# Nanobody recognition of a Paraburkholderia CHRD domain-containing protein

The target is a CHRD domain-containing protein from Paraburkholderia.

Target sequence: MTVSISRRALMLFAGLALSGTMTLAQAAPVSFTVPLTGDQEVPPVQTPGSGTANLTYDASTHVVTWNITFSGLTAPATMSHFHGPAPVGKNANVKIWLSQKGSMELTSPFSGQATLSADEAQMFESGNMYVNVHTKTNPNGEIRGQVMPPKGN

Starting nanobody, numbered sequentially along the chain: QVQLVESGGGLVQPGGSLRLSCAASGFTSSDYALGWFRQDPGKEREFVAALNTKFGSTAYADSVKGRFTISRDNAKNTLYLQMNNPKPEDTAVYYCARKSGLYNWVSPSDYDYWGQGTQVTVSS

Modelled complex:
């Protein structure tokens, strides 16, 4: 009885203290992976290369953070971007540089962050962006992955 | 008809490993997500990990990230949860679930098919 009351009181008080930030829990950043393959390029690229974009997205701030790895590409990587708006099977213009803009040398792994505009956030949240990694032999892209955020709680 | 059957639950020691399986059948498209959720008695179901089957994207709850790995054998239509370094707080009934569509794949309220669950107990 007293232990249950103490536990309930502590959990309710701790829950209320943590729930004092309840609105922040709905806005908590969400992490997910995006596999990068040649098969997802348009048109498909035959390559042994592959990669993974590890993304974290905060819907309340529109901040996206990336950590991207790749290996086995047919030539040195040059650039990487988010492109949109594009569903699977469509190409789109660059929206966000994931690699350093102005550089044609890109090594794995690489990371960064950006704050998306409202329009970019809409594309991102609706699954209408993709990650691309370009190489000297595939200047339009060698490996690609559709960005489908899980919409965290 | 969609069916999800979990297996592989049981007793595991902290720091050990356990692999859960979910045999999935009755699916007619690739536009869905599969997930692992867990539940303690008297609590709501909690997201553990999910996989977007069309694109292969994965997501994990912070509490299991780096320790648990979700994967899928497309040929066998089987979803796995590899549980490495389990902790006593990972003790729960684990459910496999499926969601139509490719959005909102971490919320249990958006999942439309559920397995019967498999008990995992991590000894203290």

All structures here are computed, and each outcome is a prediction drawn from the modelled interface rather than a measurement.

## Ala59→Val

Swapping the nanobody's Ala59 for valine is predicted to be strongly deleterious. In the baseline, the best design so far, this CDR2 methyl group rests against Pro150 in the target's C-terminal tail. The variant yields no reliable pose. Valine keeps the nonpolar character but branches close to the backbone, so the site may have little room to spare.

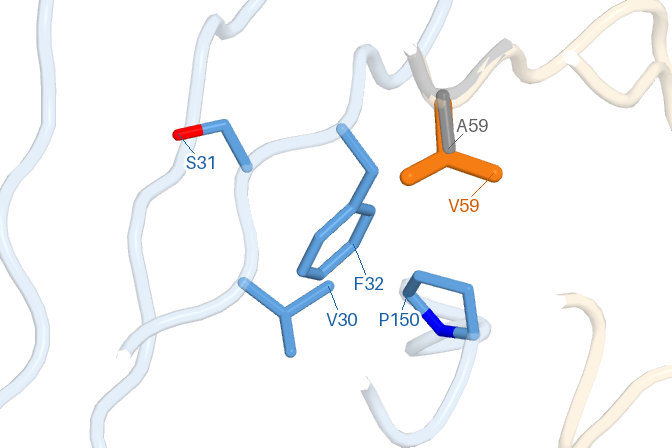
Ala59→Val laid onto the baseline pose near target Phe32 and Pro150, with the old side chain gray, the new one orange and target residues blue. Here and below, any dashes link polar atoms that lie close in one sampled model; some don't hold up in repeat predictions, and the text doesn't count them.

## Phe55→Tyr

The Phe55→Tyr swap in CDR2 is also predicted to be strongly deleterious. Phenylalanine lies against the target's Val88, Gln146 and Met148, a largely nonpolar patch, whereas the tyrosine variant cannot be placed with confidence. The only addition is a hydroxyl, which may crowd the patch or be shielded from water without finding a hydrogen-bonding partner.

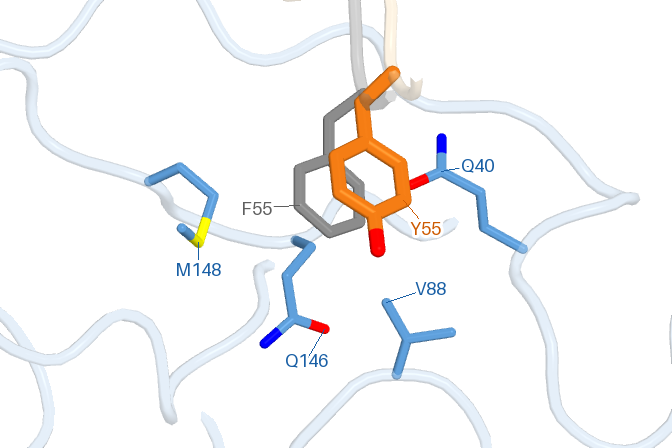
Phe55→Tyr overlaid on the baseline pose, among target Val88, Gln146 and Met148.

## Ala59→Ser

Serine in place of Ala59 gives a strongly deleterious prediction. Alanine's contact with target Pro150 gives way to an uncertain binding mode. Serine is only a little larger, so polarity may matter as well as size: a hydroxyl is a poor partner for the hydrocarbon ring of proline. Alanine stays.

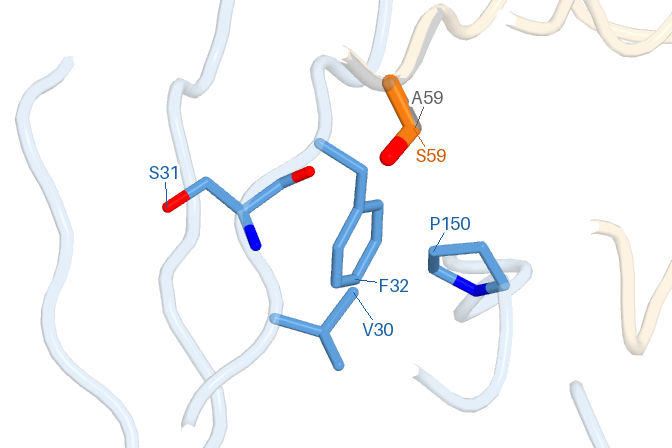
Ala59→Ser superimposed on the baseline pose, near target Ser31, Phe32 and Pro150.

## Asn104→Gly

In CDR3, Asn104→Gly is predicted to have a strongly deleterious effect. The asparagine lies against target Lys151, and without it no dependable complex emerges. Glycine both removes the side chain and frees the backbone, so the cost could come from the lost contact or from a looser loop.

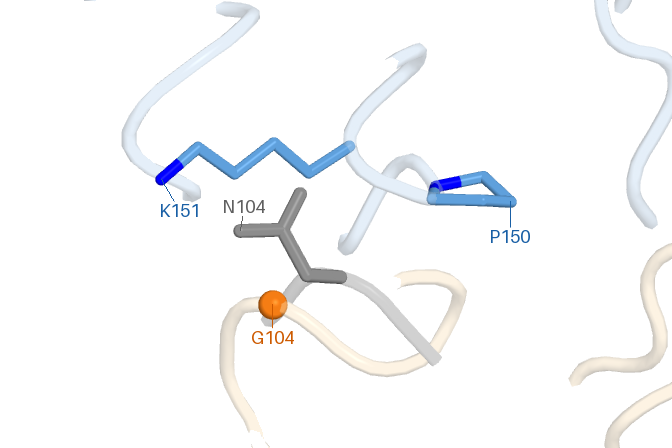
Asn104→Gly beside target Pro150 and Lys151.

## Asn104→Phe

Replacing Asn104 with phenylalanine is likewise predicted to be strongly deleterious. The large ring takes the place of the amide that touches target Lys151, and the pose again becomes unreliable. Since neither removing nor enlarging the side chain helps, asparagine's modest size and polarity may both suit this turn of CDR3.

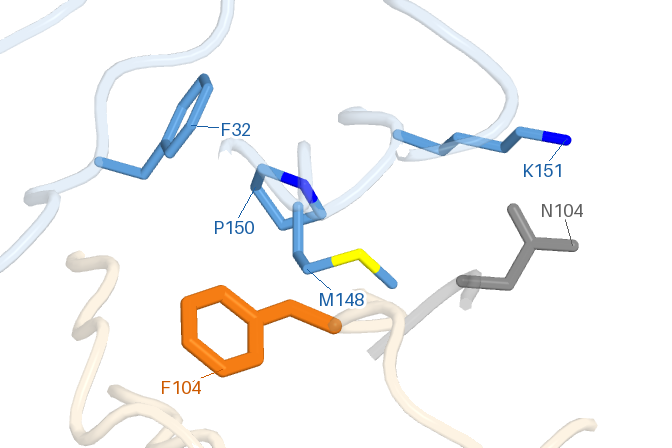
Asn104→Phe laid onto the baseline pose, near target Met148, Pro150 and Lys151.

## Tyr103→His

The CDR3 swap Tyr103→His is predicted to be beneficial. Tyrosine touches the target's Met148 and the helical residue Ser126, and also hydrogen-bonds to the Ser126 backbone. Histidine keeps contact with both residues but gives up the hydrogen bond.

The contacts alone do not explain the gain. Possibly the smaller ring fits more comfortably between helix and tail, and a bond that competes with water is worth little here. His103 joins the baseline.

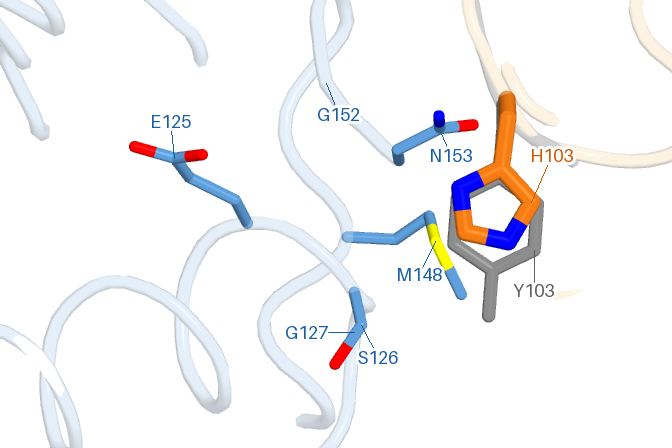
Tyr103→His with target Ser126, Met148 and their neighbours.

## Thr58→Leu

A beneficial effect is predicted for Thr58→Leu in CDR2. Threonine pairs backbone to backbone with Thr33, on a target strand, and both its backbone and its hydroxyl make further hydrogen bonds to that residue. Leucine cannot make the hydroxyl's bond, but it retains those made by the backbone, and the nanobody settles into a shifted pose.

The hydroxyl therefore appears dispensable. Leucine adds no evident contact, so the gain may lie in the adjusted fit. Leu58 is carried forward with His103.

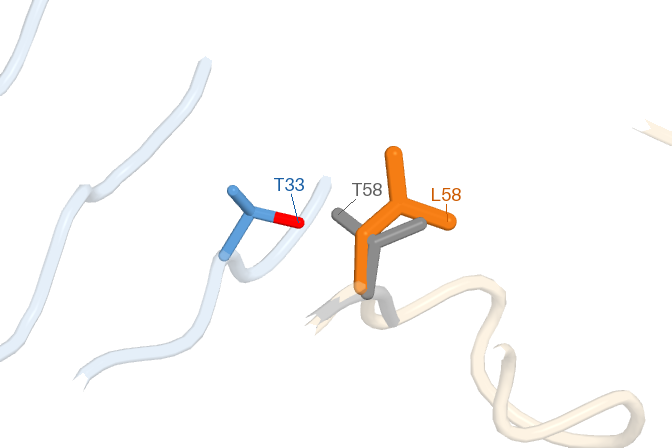
Thr58→Leu at target Thr33, with the earlier binder laid onto the new pose.

## Val106→Pro

Proline at Val106 is predicted to be strongly deleterious. In the current baseline, this CDR3 valine nestles against target Pro150 and Lys151, while the variant has no trustworthy pose. Proline is similarly compact and nonpolar, but it restricts the backbone and removes its NH. That may distort the loop next to the nanobody's Trp105, which hydrogen-bonds to the target's tail.

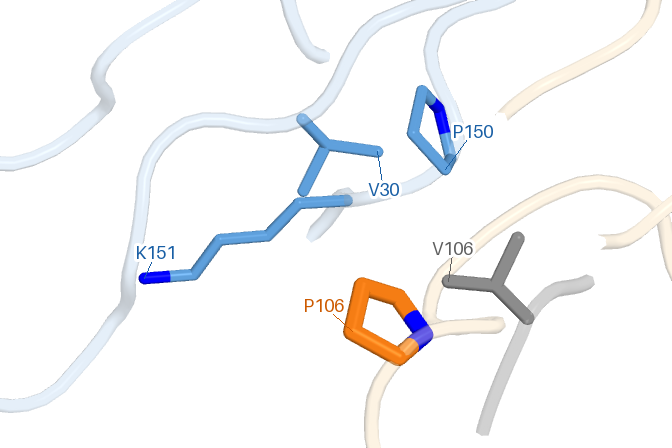
Val106→Pro near target Val30, Pro150 and Lys151.

## Asn52→Gln

Lengthening Asn52 to glutamine is predicted to be neutral. Either amide at this CDR2 position only grazes target Met148. The pose moves, bringing the nanobody's Leu102 against Met148 while its His103 loses contact with target Ser126. These changes may roughly cancel, and position 52 seems peripheral. The baseline keeps asparagine.

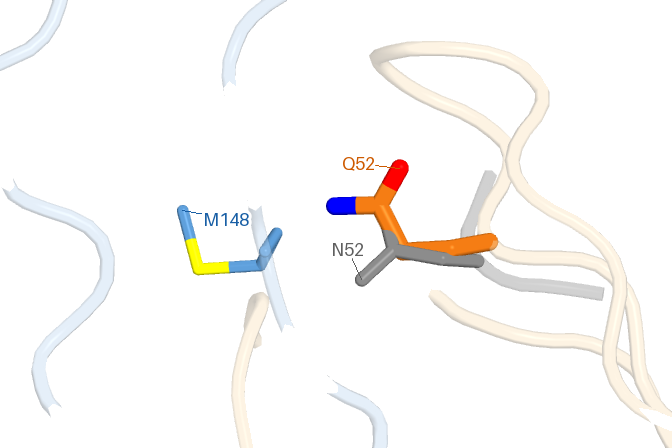
Asn52→Gln next to target Met148.

## Leu58→His

For Leu58→His, the prediction is strongly deleterious. Histidine preserves leucine's backbone hydrogen bonds to target Thr33, although the pose shifts. The contacts thus offer no clear explanation. A rigid ring may be harder to accommodate beside the paired strands than threonine or leucine, and intact local bonds evidently do not guarantee a good overall fit.

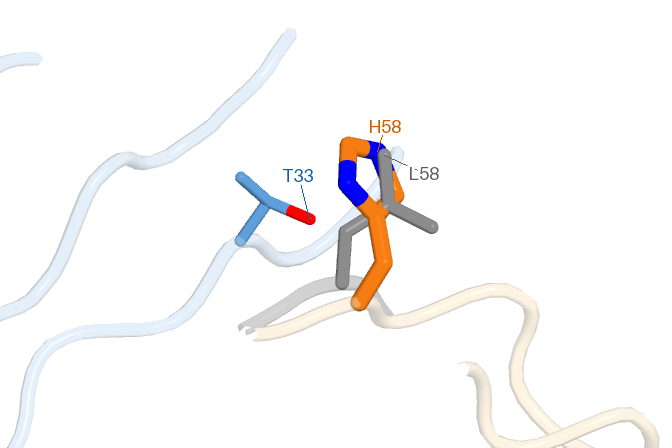
Leu58→His beside target Thr33.

## Val106→Tyr

Exchanging Val106 for tyrosine is predicted to be strongly deleterious. Valine's fit against target Pro150 and Lys151 is replaced by an unresolved binding mode. Tyrosine is much longer and may hold CDR3 away from the tail. Taken with the proline variant, this suggests a need for a compact side chain on an ordinary backbone.

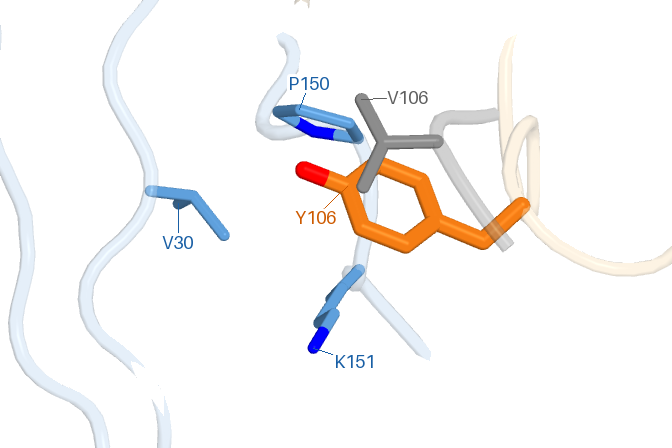
Val106→Tyr near target Val30, Pro150 and Lys151.

## Leu58→Tyr

The Leu58→Tyr variant is predicted to be strongly deleterious. Tyrosine keeps the backbone pairing with target Thr33 and leans against that residue, but loses leucine's additional hydrogen bond to it. As the pose shifts, the nanobody's Ala59 reaches target Phe32 and its His103 bonds to the target's Ser126 backbone.

Meanwhile, nanobody Ser57 loses its hydrogen bond to the Thr33 backbone, and Trp105 loses its bonds to the backbone of target Met148 and Pro149. The ring appears to buy new contacts at the expense of more valuable ones.

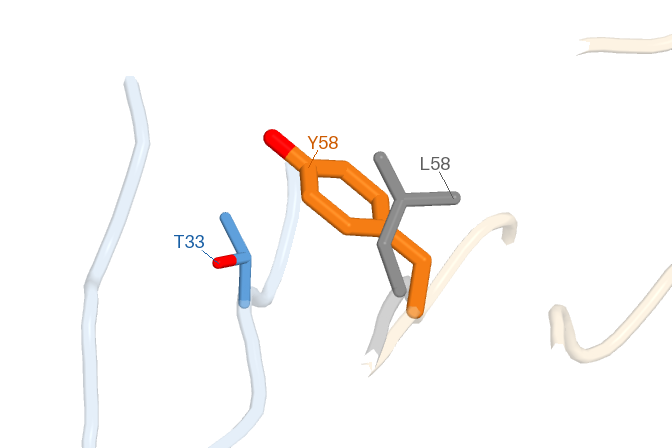
Leu58→Tyr beside target Thr33.

## Ala59→Phe

A strongly deleterious outcome is predicted for Ala59→Phe. Where alanine sits against target Pro150, phenylalanine leaves the complex without a convincing pose. Aromatic rings often stack well on proline, but they need space to do so. Valine, serine and phenylalanine all exceed alanine in size, making a tight site the simplest shared explanation.

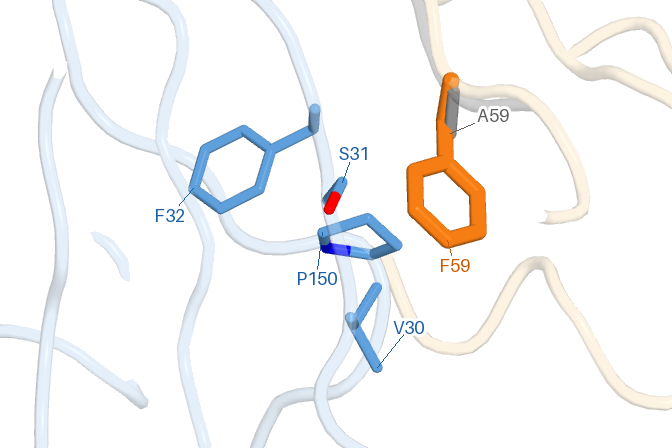
Ala59→Phe overlaid on the baseline pose, near target Phe32 and Pro150.

## His103→Tyr

Restoring tyrosine at His103, now with Leu58 present, is predicted to be deleterious. Tyrosine regains the hydrogen bond to the backbone of target Ser126 and still touches Met148. However, the pose shifts and histidine's close packing with Ser126 is lost. Histidine is thus favored with either threonine or leucine at position 58, which suggests that ring fit matters more here than the hydrogen bond. His103 remains.

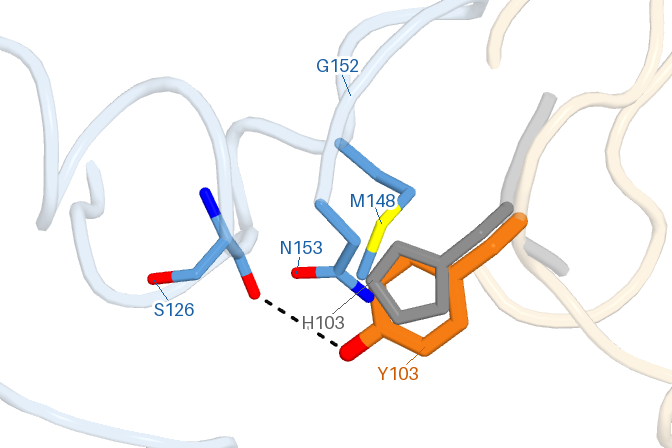
His103→Tyr with target Ser126, Met148, Gly152 and Asn153.

## Ser57→Phe

In CDR2, Ser57→Phe is predicted to be strongly deleterious. The serine hydroxyl bonds to the backbone of target Thr33, right beside the strand pairing made by nanobody Leu58. No credible pose is found with phenylalanine. It cannot supply that bond, and its bulk may also keep the strands apart.

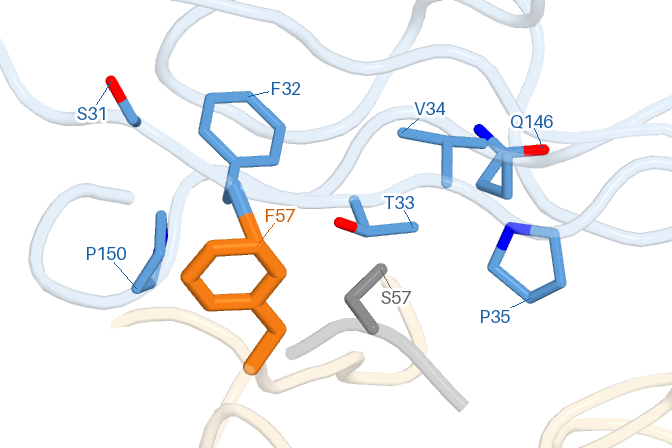
Ser57→Phe laid onto the baseline pose, near the target strand from Ser31 to Pro35, Gln146 and Pro150.

## Leu58→Phe

Phenylalanine in place of Leu58 is predicted to be strongly deleterious. Like tyrosine, it keeps the backbone pairing and rests against target Thr33 while losing the additional hydrogen bond. In the shifted pose, the nanobody's Ala59 and Leu102 gain contact with target Phe32 and Met148, respectively.

Hydrogen bonds are lost from nanobody Ser57, Asn104 and Trp105 to the backbone of target Thr33, Pro150 and Met148, in that order. With histidine, tyrosine and phenylalanine all disfavored, ring shape seems a likelier cause than polarity.

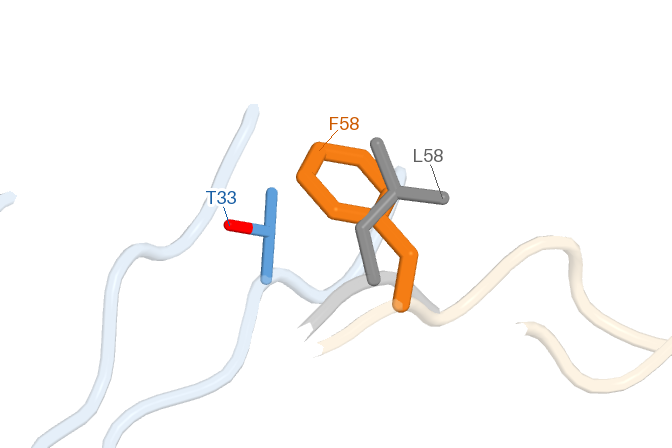
Leu58→Phe beside target Thr33.

## Ser57→Gly

Trimming Ser57 to glycine is predicted to be strongly deleterious. The hydrogen bond to the backbone of target Thr33 disappears, the pose moves, and glycine merely brushes Thr33 and Pro35. Because glycine adds no bulk, crowding cannot account for both swaps at this position. The missing hydroxyl is their common feature, though added flexibility may contribute here.

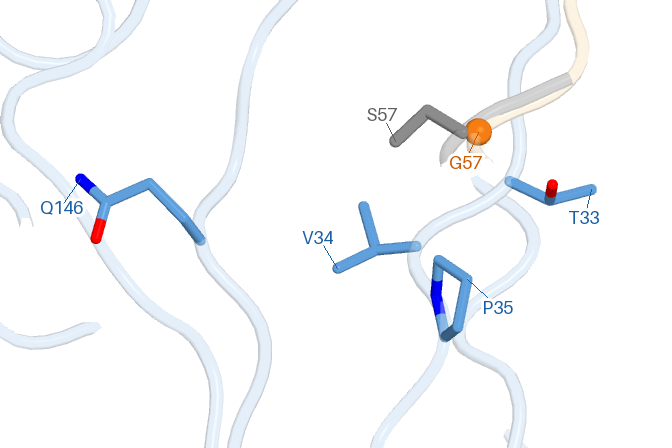
Ser57→Gly near target Thr33, Val34, Pro35 and Gln146.

## Trp105→Tyr

The CDR3 swap Trp105→Tyr is predicted to be strongly deleterious. Tryptophan covers target Pro149 and Pro150, hydrogen-bonds through its side chain to the backbone of Met148 and Pro149, and pairs its own backbone with Pro150. The tyrosine variant gives no secure pose. Although also aromatic and able to donate a hydrogen bond, tyrosine has a smaller face and a differently placed donor, so it probably cannot fill both roles at once.

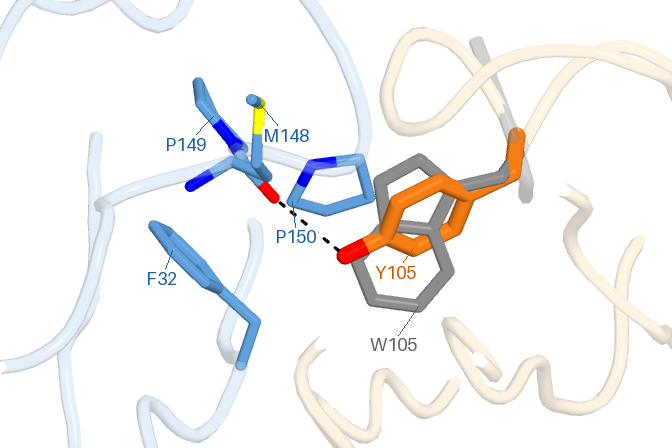
Trp105→Tyr near target Phe32, Met148, Pro149 and Pro150.

## The resulting design

The best design overall carries Tyr103→His and Thr58→Leu. It is predicted to be far better than the starting nanobody, with moderate confidence in the modelled interface.

Final sequence: QVQLVESGGGLVQPGGSLRLSCAASGFTSSDYALGWFRQDPGKEREFVAALNTKFGSLAYADSVKGRFTISRDNAKNTLYLQMNNPKPEDTAVYYCARKSGLHNWVSPSDYDYWGQGTQVTVSS

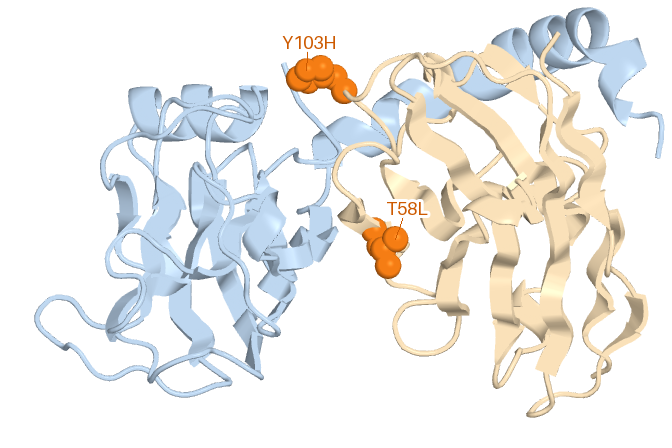
The whole final complex, with the target pale blue, the nanobody pale orange and the changed side chains, Leu58 and His103, as orange spheres.

## What this target wants from a binder

The predictions favor a binder that engages both the target strand around Thr33 and the tail from Met148 onward, largely through hydrogen bonds to the target's backbone.

Along the strand, they favor a small hydrogen-bonding side chain at binder position 57, as serine provides, and backbone pairing at 58, where leucine does best and aromatic rings do poorly. The framework residue Lys65 adds a hydrogen bond to target Ser31, though its importance is untested. Nearby, binder position 55 prefers phenylalanine's plain ring against target Val88, Gln146 and Met148, and position 59 prefers alanine's lone methyl against Pro150.

Along the tail, the binder's Trp105 appears central, combining a broad surface for the prolines with a well-placed hydrogen-bond donor. Beside it, the predictions favor the small polar Asn104, which in the final model bonds to the backbone of target Pro150 and Gly152, and the compact Val106 against Pro150 and Lys151. At binder position 103, histidine suits the space by target Ser126 and Met148 better than tyrosine.

The changes to avoid are extra bulk at binder positions 57, 58, 59, 104 and 106, added hydroxyls at 55 and 59, glycine at 57 or 104, proline at 106, and tyrosine at 105. Many of these leave the pose uncertain, so their mechanisms remain inferences. Throughout, a new contact is favored only if the fit along both strand and tail survives it.